# Mutating an antibody Fv against a bacterial lysozyme

The target, a bacterial lysozyme: MDYQPQYLVAEKLLRDHEGEVKNARGRHIAYKCPAGKITVGVGRNLEDLGLSDDEVSYLLKNDIKRVEQELKSNFSFYDRLNASRKAVLIDMCFNIGLPKILLFENMIQALEGGDFDRAADEMLDSRWAKQVGRRADRLSAIMRSES

The starting antibody Fv: VH: DVQLQESGPSLVKPSQTLSLTCSVTGDSRKNGQVSWIRKFPGNRLEYMGYVTKDNETDYNPSLKSRISITRDTSKNQYYLDLNSVTTEDTATYYCANSARLYWGQGTLVTVSA VL: DIVLTQSPATLSVTPGNSVSLSCRASQSVALSLHWYQQKSHESPRLLIKYAGFPESGIPSRFSGSGSGTDFTLSINSVETEDFGMYFCQQRARNPGTFGGGTKLEIK

Here is the predicted structure of the unmutated complex.
């Protein structure tokens, strides 16, 4: 983005005029603007303007990093997994969150021991697998794969 | 259920190799991998390591130069070798499954001249 | 290595009373903090996994809480079979270090 002095002035004005809504941890949260539209950040109307592909990609990259850090912080074996198996755990954790991942005790035990066929079996032997169907079938197939 | 049992000598001389076997019986689908943990006099517990199904090792770095953990899949046995022992290696040695839900009874190994 | 400091070293309690045991990590272990009980002449027994998830078959009087660096094991209405050693272990980073233990004994 090239330097444009009108952009610096406009940013200051917009932050002042549009405002923003944050939670107690300082995170931007959704709010309704005066016209009743779902809005986030500095006046971003999500109903009418939405998000661009670049904005979505940026958010997704940040979300993947956050989820991966949660997994790394809890599982000493994580770095030993290949990229495909890391992606399986990221997908699952993105879907159901870390607290529910921790309930997959038999899957976690299998992963710690490098028993990826058993890990895939344990993924499928779950209420989550019944609820998400094809997603669980795809992820378990990747978990079994050798690369 | 899974049962784990440690076996090996109870007395080892300094500078020798301590060799222990963990024999595992019961439901192999529930067993998982086997970890070695030891308890020193004075109640201090120390994780030693384990070996994965594809023969990758996860050793305590403080033991890495002296330790070898192997397995025999046909016998469902896991082996601990600790080289160049000193009296500071006197401890009760346990094997446990990867969930630490099932532990062996432990075997006391004394290192003494 | 991550150091786990358990306090107090010894805790004397009359059966029926409630107690809390502390485990403090030298750096964050997130939720990867596990509690074990070891009675005299027995092998360790897993009580609580991942800070707050009781293992199957553990009496409901045992509960765990905490995240990051500060963790607590609570025993509501201590029973005579509860006396013994209690250890915490972190499995966030290799080596999976243990705390020094808390001895729970009859007052």
């Amino acid at each position: 983005m090239d330097y444009q002095p009108q952009y610096l002035v406009a940013e200051k004005l917009l932050r002042d005029h549009e405002g923003e809504v944050k939670n107690a941890r300082g995170r931007h949260i959704a709010y309704k603007c005066p016209a009743g539209k779902i809005t986030v950040g500095v006046g971003r109307n999500l109903e009418d303007l939405g998000l661009s592909d670049d904005e979505v990609s940026y958010l997704l990259k940040n979300d993947i990093k956050r989820v991966e850090q949660e997994l790394k912080s809890n599982f000493s074996f994580y770095d030993r997994l290949n990229a495909s198996r890391k992606a399986v755990l990221i997908d699952m954790c993105f879907n159901i969150g870390l607290p529910k991942i921790l309930l997959f005790e038999n899957m976690i035990q299998a992963l710690e021991g490098g028993d990826f066929d058993r890990a895939a079996d344990e993924m499928l032997d779950s209420r989550w697998a019944k609820q998400v169907g094809r997603r669980a079938d795809r992820l378990s197939a990747i978990m079994r794969s050798e690369s | 259920d899974v049962q784990l049992q440690e076996s090996g000598p109870s007395l080892v001389k300094p500078s020798q190799t301590l060799s222990l076997t963990c024999s595992v019986t019961g439901d192999s689908r529930k067993n998982g991998q086997v970890s070695w943990i030891r308890k020193f006099p004075g109640n201090r517990l120390e994780y030693m390591g384990y070996v994965t199904k594809d023969n990758e090792t996860d050793y305590n770095p403080s033991l890495k130069s002296r330790i070898s953990i192997t397995r025999d899949t046909s016998k469902n046995q896991y082996y601990l070798d600790l080289n160049s022992v000193t009296t500071e290696d006197t401890a009760t040695y346990y094997c446990a499954n990867s969930a630490r839900l099932y532990w062996g009874q432990g075997t006391l190994v004394t290192v003494s001249a | 290595d991550i150091v786990l400091t358990q306090s107090p070293a010894t805790l004397s309690v009359t059966p029926g009373n409630s107690v809390s045991l502390s485990c403090r990590a030298s750096q964050s272990v997130a939720l990867s903090l596990h509690w074990y009980q070891q009675k005299s002449h027995e092998s360790p027994r897993l009580l609580i996994k991942y800070a707050g998830f009781p293992e199957s078959g553990i009496p409901s009087r045992f509960s765990g809480s905490g995240s990051g660096t500060d963790f607590t094991l609570s025993i509501n209405s201590v029973e005579t079979e509860d006396f013994g050693m209690y250890f915490c272990q972190q499995r966030a980073r290799n080596p999976g270090t243990f705390g020094g233990g808390t001895k729970l004994e009859i007052k």

The site was mostly helical. On one side lay Ser73, Asn74, Phe75 and Ser76, near the hydrophobic pair Leu102 and Leu103. On the other, Glu105, Gln109 and Glu112 led toward Gly113, Asp115 and Arg118, with Arg80 nearby. VL mainly covered the first region and Glu105, and VH covered the rest.

Binder residues are marked VH or VL, and unmarked residues belong to the target. Numbering runs sequentially along each chain and follows no antibody scheme. All structures and outcomes here were computed, and none was measured in an experiment.

## Candidate 1: VH R29K + VL L31Y + VL S32G

Predicted affinity after VH R29K + VL L31Y + VL S32G was greatly reduced from the start. Originally, the backbone of VH Arg29 hydrogen-bonded to Arg118, VL Leu31 lay against Leu102, and both VL Leu31 and VL Ser32 hydrogen-bonded to Asn74. The variant could not be placed reliably, so its contacts were unknown. A bulky tyrosine beside a flexible glycine may have unsettled CDR-L1, but no single mutation could be blamed.

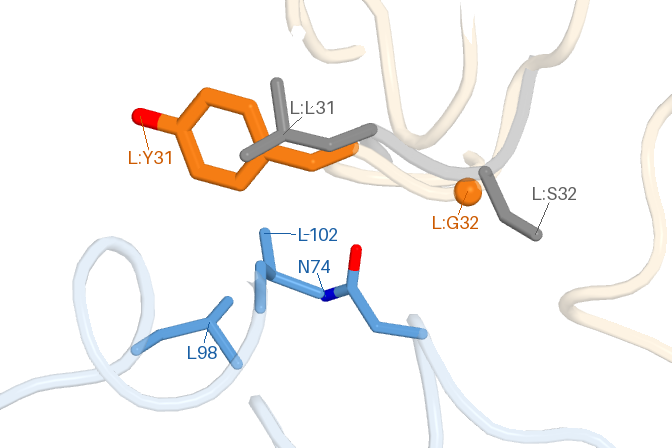
VL L31Y + VL S32G near Asn74, Leu98 and Leu102, with old side chains in gray, new ones in orange and target residues in blue. These views use one predicted model apiece and draw its polar contacts as dashes; the text counts only contacts that most of the models share.

## Candidate 2: VH Y50D + VL V29T + VL S32N

After VH Y50D + VL V29T + VL S32N, the computed affinity was far lower, and the starting design stayed. VH Tyr50 had rested on Glu112 while hydrogen-bonding to its backbone and to Arg80. VL Ser32 had bonded to the Asn74 backbone, whereas VL Val29 only grazed Ser73 and Asn74. No dependable model of the new complex emerged. Losing the tyrosine's ring and reach was one plausible cause.

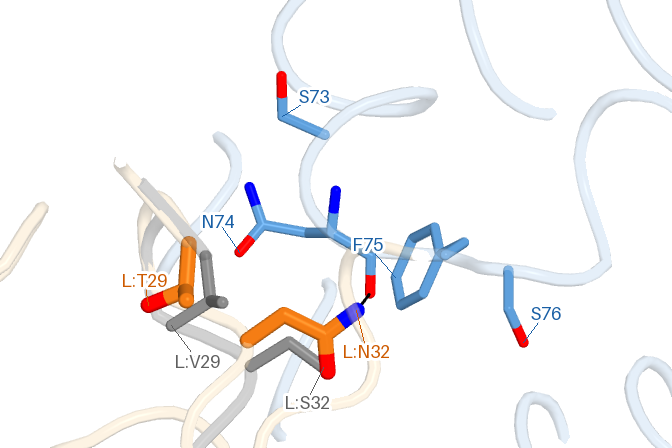
VL S32N + VL V29T beside Ser73, Asn74, Phe75 and Ser76.

## Candidate 3: VH T52Q

Incorporating VH T52Q was predicted to leave affinity about the same, and it was not kept. Threonine at this CDR-H2 position sat against Gly113. The longer glutamine preserved that contact and also reached Arg80, a reminder that an added contact need not bring a benefit.

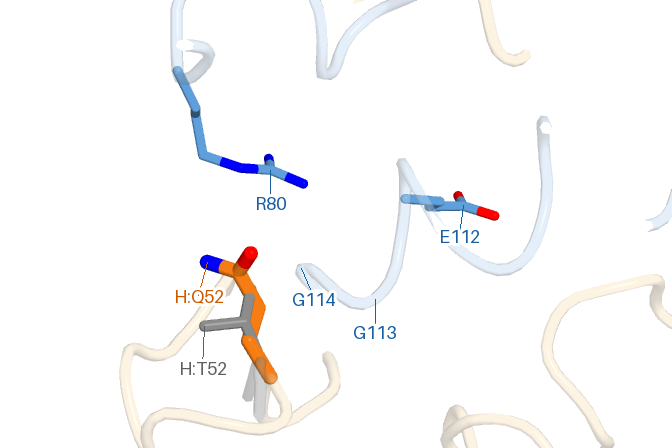
VH T52Q with Arg80, Glu112, Gly113 and Gly114.

## Candidate 4: VH Y50H

Introducing VH Y50H decreased the predicted affinity, so tyrosine stayed. The variant's placement was too uncertain to assign contacts. Histidine is aromatic and can form hydrogen bonds, but it is shorter, and probably could not link Arg80 and the Glu112 backbone as the tyrosine hydroxyl had.

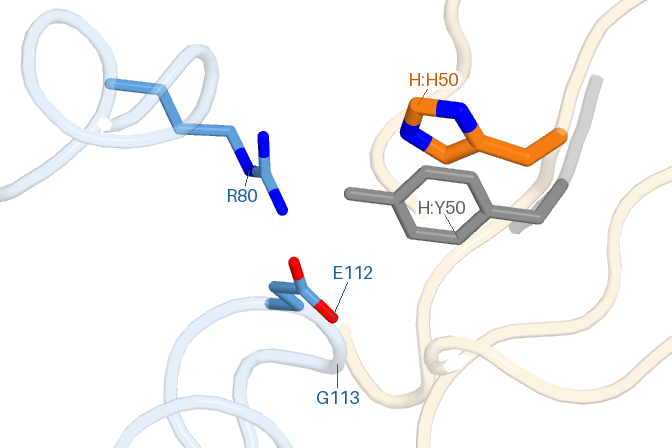
VH Y50H with Arg80, Glu112 and Gly113.

## Candidate 5: VH Q33Y

In the predictions, the VH Q33Y variant looked like a better binder than the start, and it became the best design so far. Glutamine in CDR-H1 had touched Gly113 and hydrogen-bonded to its backbone. Tyrosine lay against both Glu112 and Gly113 and hydrogen-bonded to Glu112.

Glycine leaves a helix backbone exposed, and a flat ring may cover that surface well. The gain came despite two losses: the bond from VH Arg29 to Arg118 and the salt bridge from VH Arg100 to Glu112.

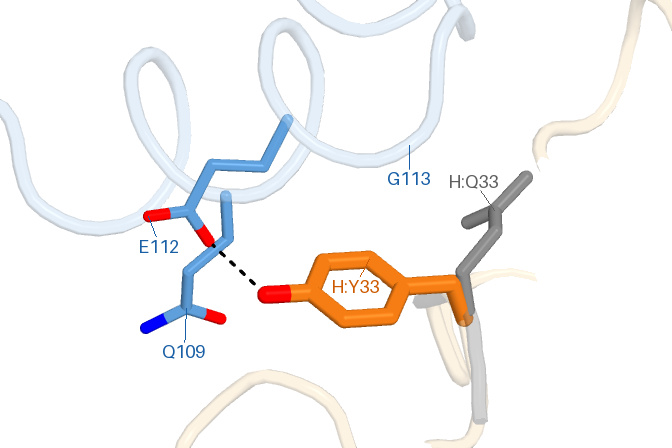
VH Q33Y with Gln109, Glu112 and Gly113.

## Candidate 6: VH T52D

Modelled affinity after VH T52D was far below that of the best design so far, and the mutation was dropped. Aspartate touched Gly113 as threonine had. Elsewhere, VH Tyr50 lost its packing against Glu112, while VH Ala99 gained contact with Gln109. Since the larger, neutral glutamine had been tolerated, charge was a likelier problem than size. A carboxylate may sit poorly near Glu112 and backbone carbonyls, even with Arg80 in the vicinity.

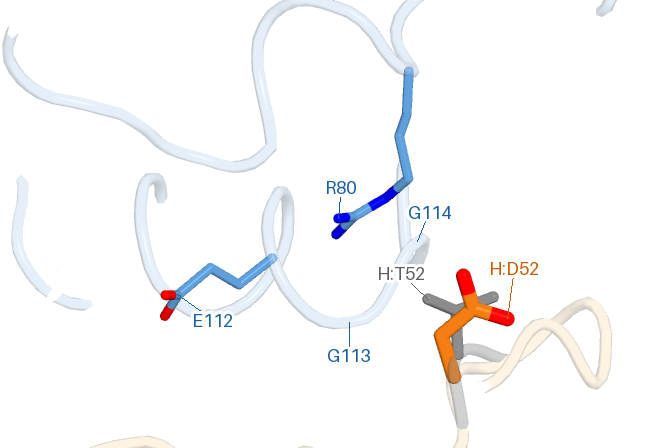
VH T52D with Arg80, Glu112, Gly113 and Gly114.

## Candidate 7: VH K30S

After VH K30S, the expected affinity was about the same, and lysine was retained. VH Lys30 in CDR-H1 had made a backbone hydrogen bond to Arg118. Serine hardly reached that residue, but neighboring VH Arg29 regained its own backbone bond there, which may have compensated.

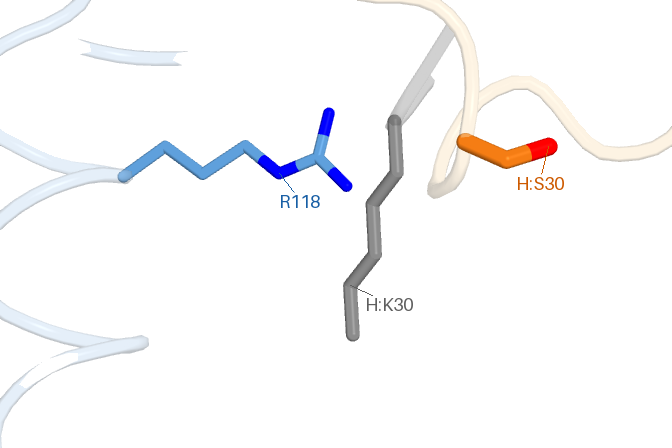
VH K30S beside Arg118.

## Candidate 8: VH T52D + VH S98I + VL N94D

Incorporating VH T52D + VH S98I + VL N94D was predicted to reduce affinity sharply, and the set was discarded. Beforehand, VH Thr52 touched Gly113, VH Ser98 packed against and hydrogen-bonded to Gln109, and VL Asn94 brushed Ser76. The new contacts could not be established. VH T52D had been very costly alone and might have sufficed, leaving the other two effects unresolved.

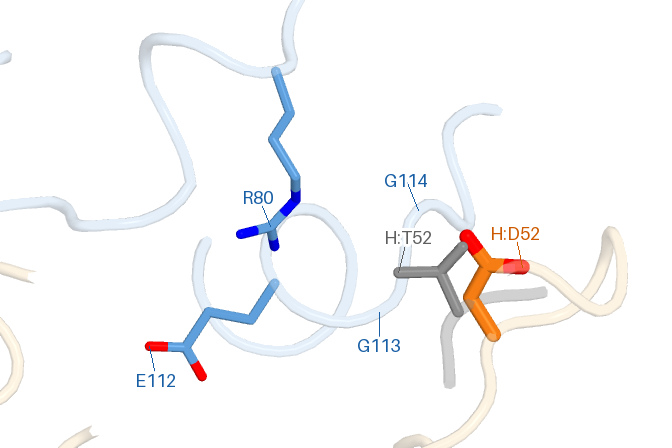
The VH T52D mutation of this candidate, with Arg80, Glu112, Gly113 and Gly114.

## Candidate 9: VH Y33L + VH T52D + VL E55S

Introducing VH Y33L + VH T52D + VL E55S greatly decreased the computed affinity, and none was carried forward. The model gave no trustworthy binding geometry. Leucine lacked the hydroxyl with which VH Tyr33 had bonded to Glu112, and aspartate again replaced the threonine by Gly113. Removing VL Glu55 might have eased repulsion from nearby Glu105, but any such benefit was hidden in the combination.

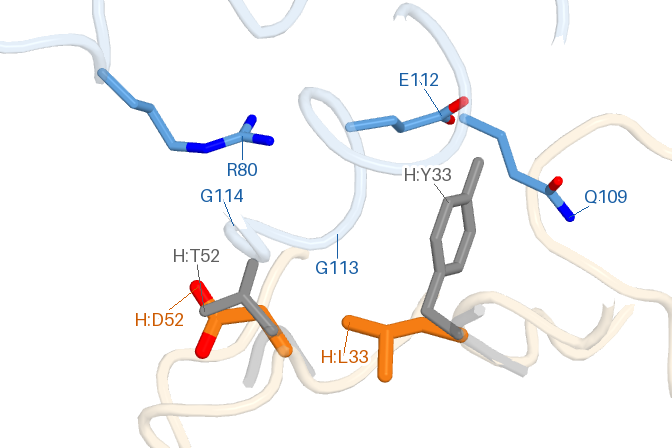
VH Y33L + VH T52D with Arg80, Gln109, Glu112, Gly113 and Gly114.

## Candidate 10: VH Y50W

The VH Y50W variant looked, by computation, like a far worse binder than the best design so far and was set aside. Its position on the target was unresolved. Tryptophan is bulkier than tyrosine and has no hydroxyl to offer Arg80 and the Glu112 backbone. Together with histidine, it suggested that an aromatic ring alone was not enough here.

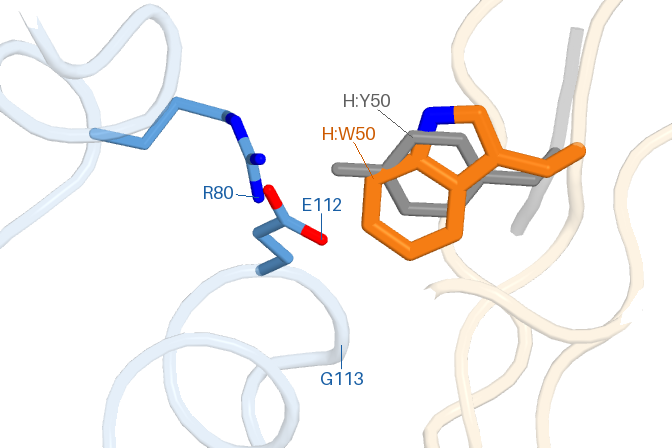
VH Y50W with Arg80, Glu112 and Gly113.

## Candidate 11: VH D58K

Predicted affinity after VH D58K was reduced, so aspartate stayed. This CDR-H2 residue had formed a salt bridge with Arg80, and lysine put a like charge there instead. VH Tyr50 also lost its hydrogen bond to Arg80. VH Glu56 picked up a salt bridge to Arg80 and VH Arg29 bonded to Arg118, but these apparently did not make up the difference.

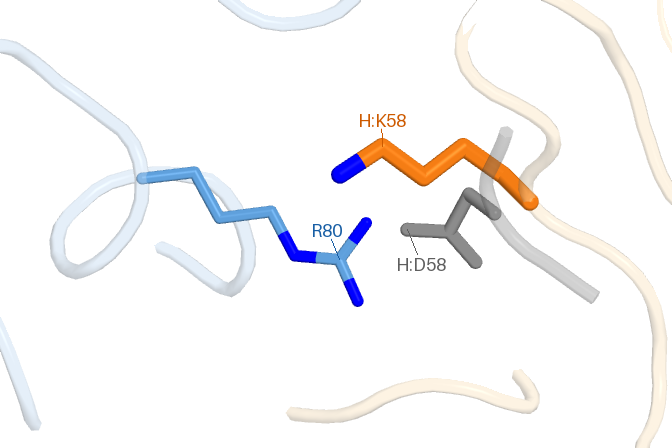
VH D58K beside Arg80.

## Candidate 12: VL F53I

After VL F53I, the modelled affinity was higher, and the mutation joined VH Q33Y in the best design so far. Both phenylalanine and isoleucine at this CDR-L2 position rested on Leu102 and Leu103, so the contacts alone did not explain the gain. A compact, branched side chain may simply have fitted the leucines better than a flat ring.

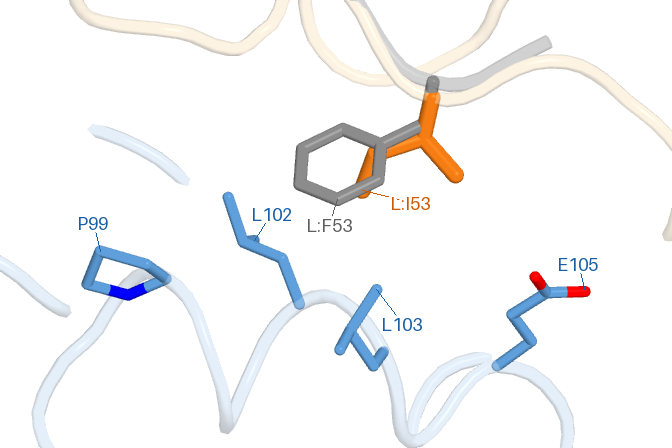
VL F53I with Pro99, Leu102, Leu103 and Glu105.

## Candidate 13: VH T52D

Incorporating VH T52D, now alongside VL Ile53, was predicted to reduce affinity, and threonine stayed. The Gly113 contact persisted, while VH Glu56 stopped packing against Arg80. The penalty was milder than in candidate 6, but again suggested that negative charge was poorly suited to this spot.

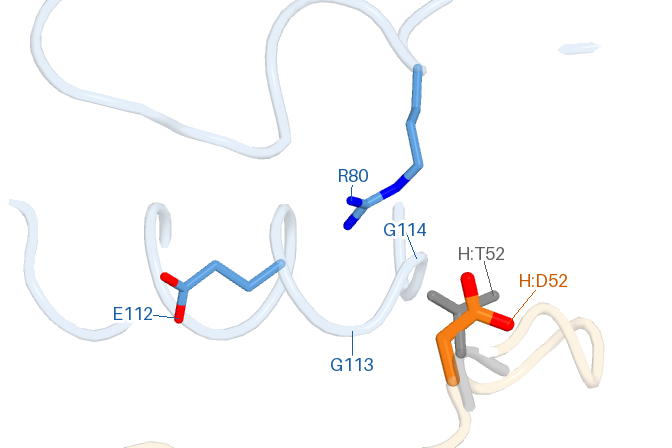
VH T52D among Arg80, Glu112, Gly113 and Gly114.

## Candidate 14: VL N94D

Introducing VL N94D decreased the expected affinity, and it was not adopted. Asparagine in CDR-L3 had only skimmed Ser76, whereas aspartate hydrogen-bonded to it and formed a salt bridge with Arg80. VH Arg29 also gained interactions with Arg118 and Asp125, and VH Ala99 with Gln109.

However, Arg80 lost its salt bridge with VH Asp58 and its contact with VH Glu56. The new aspartate may have drawn Arg80 away from more useful partners.

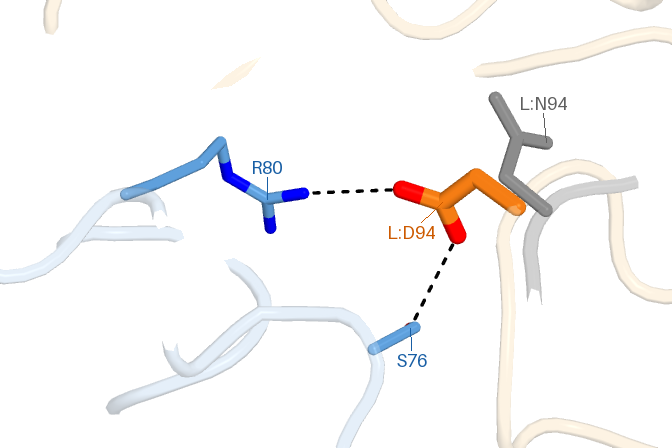
VL N94D with Ser76 and Arg80.

## Candidate 15: VH A99G + VH L101K + VL K49R

The VH A99G + VH L101K + VL K49R variant looked like a better binder in the predictions and became the best design so far. In CDR-H3, VH Ala99 had scarcely met Gln109, while glycine made a backbone hydrogen bond to it, perhaps through greater flexibility. Neither leucine nor lysine at VH position 101 touched the target consistently. In the framework, VL Arg49 preserved lysine's packing and salt bridge with Glu105.

Elsewhere, VH Arg29 regained its bond to Arg118 and VH Glu56 lost contact with Arg80. None of the three mutations was tested alone, so the credit belonged to the set.

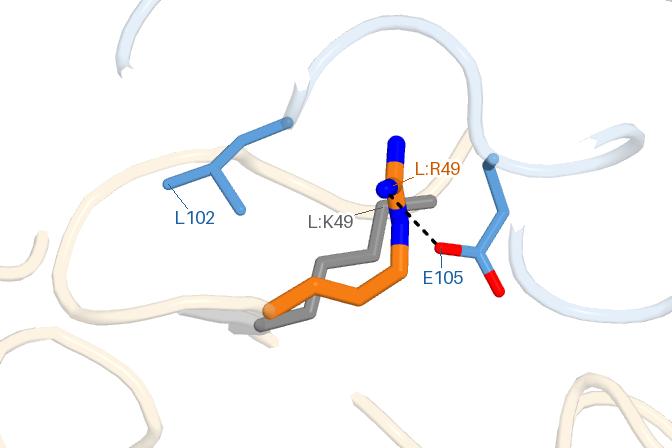
VL K49R with Leu102 and Glu105.

## Candidate 16: VH S98I

Computed affinity after VH S98I was essentially unchanged, and serine was kept. Isoleucine in CDR-H3 gave up the hydrogen bond to Gln109 but packed against both Gln109 and Glu112. Meanwhile, VH Tyr33 lost its bond and packing with Glu112. The new contact may have roughly balanced those losses.

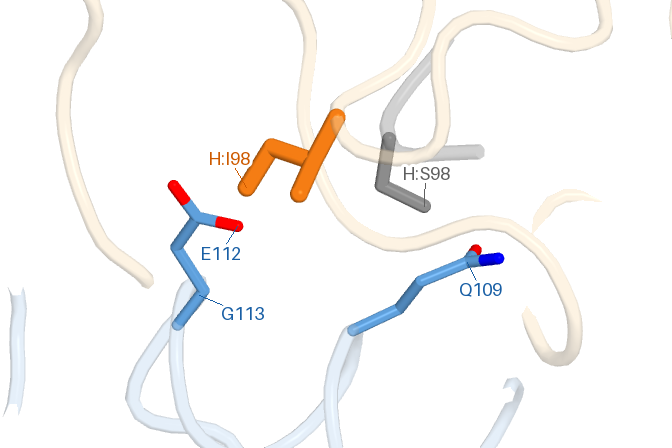
VH S98I with Gln109, Glu112 and Gly113.

## The resulting design

The overall best was candidate 15, carrying VH Q33Y + VH A99G + VH L101K + VL K49R + VL F53I. It was predicted to bind far better than the start, and its interface was modelled with confidence.

Its sequence: VH: DVQLQESGPSLVKPSQTLSLTCSVTGDSRKNGYVSWIRKFPGNRLEYMGYVTKDNETDYNPSLKSRISITRDTSKNQYYLDLNSVTTEDTATYYCANSGRKYWGQGTLVTVSA VL: DIVLTQSPATLSVTPGNSVSLSCRASQSVALSLHWYQQKSHESPRLLIRYAGIPESGIPSRFSGSGSGTDFTLSINSVETEDFGMYFCQQRARNPGTFGGGTKLEIK

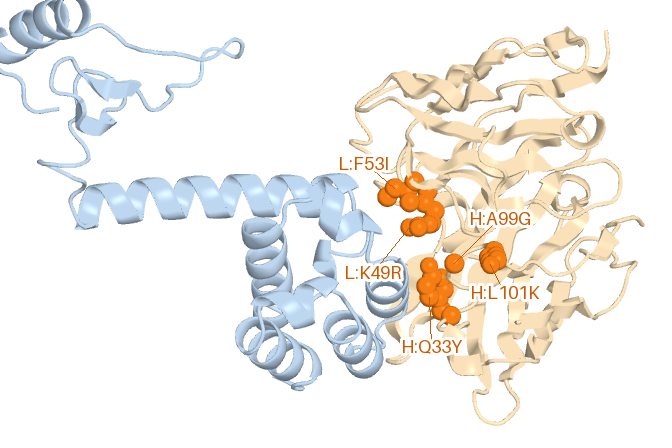
The whole final complex, with the target in pale blue, the binder in pale orange and side chains that differ from the start as orange spheres.

## What this target wants from a binder

Around Arg80, Glu112 and Gly113, the predictions favored tyrosines at VH 33 and VH 50, a neutral threonine or glutamine at VH 52, and aspartate at VH 58. VH Lys53, never varied, bonded to the Gly113 backbone and paired with Asp115. At Gln109, VH 98 accepted serine or isoleucine, while VH Gly99 was favored as part of a set with VH Lys101 and VL Arg49.

Against Leu102 and Leu103, the predictions preferred isoleucine to phenylalanine at VL 53, with a positive side chain at VL 49 facing Glu105. VL Leu31 and VL Ser32 held Asn74, VL Tyr50 covered Phe75 and Leu102, and VL Arg91 paired with Glu112, although none of these four was tested individually.

The predictions argued against aspartate at VH 52, histidine or tryptophan at VH 50, a positive charge at VH 58, and an aspartate at VL 94 that could compete for Arg80.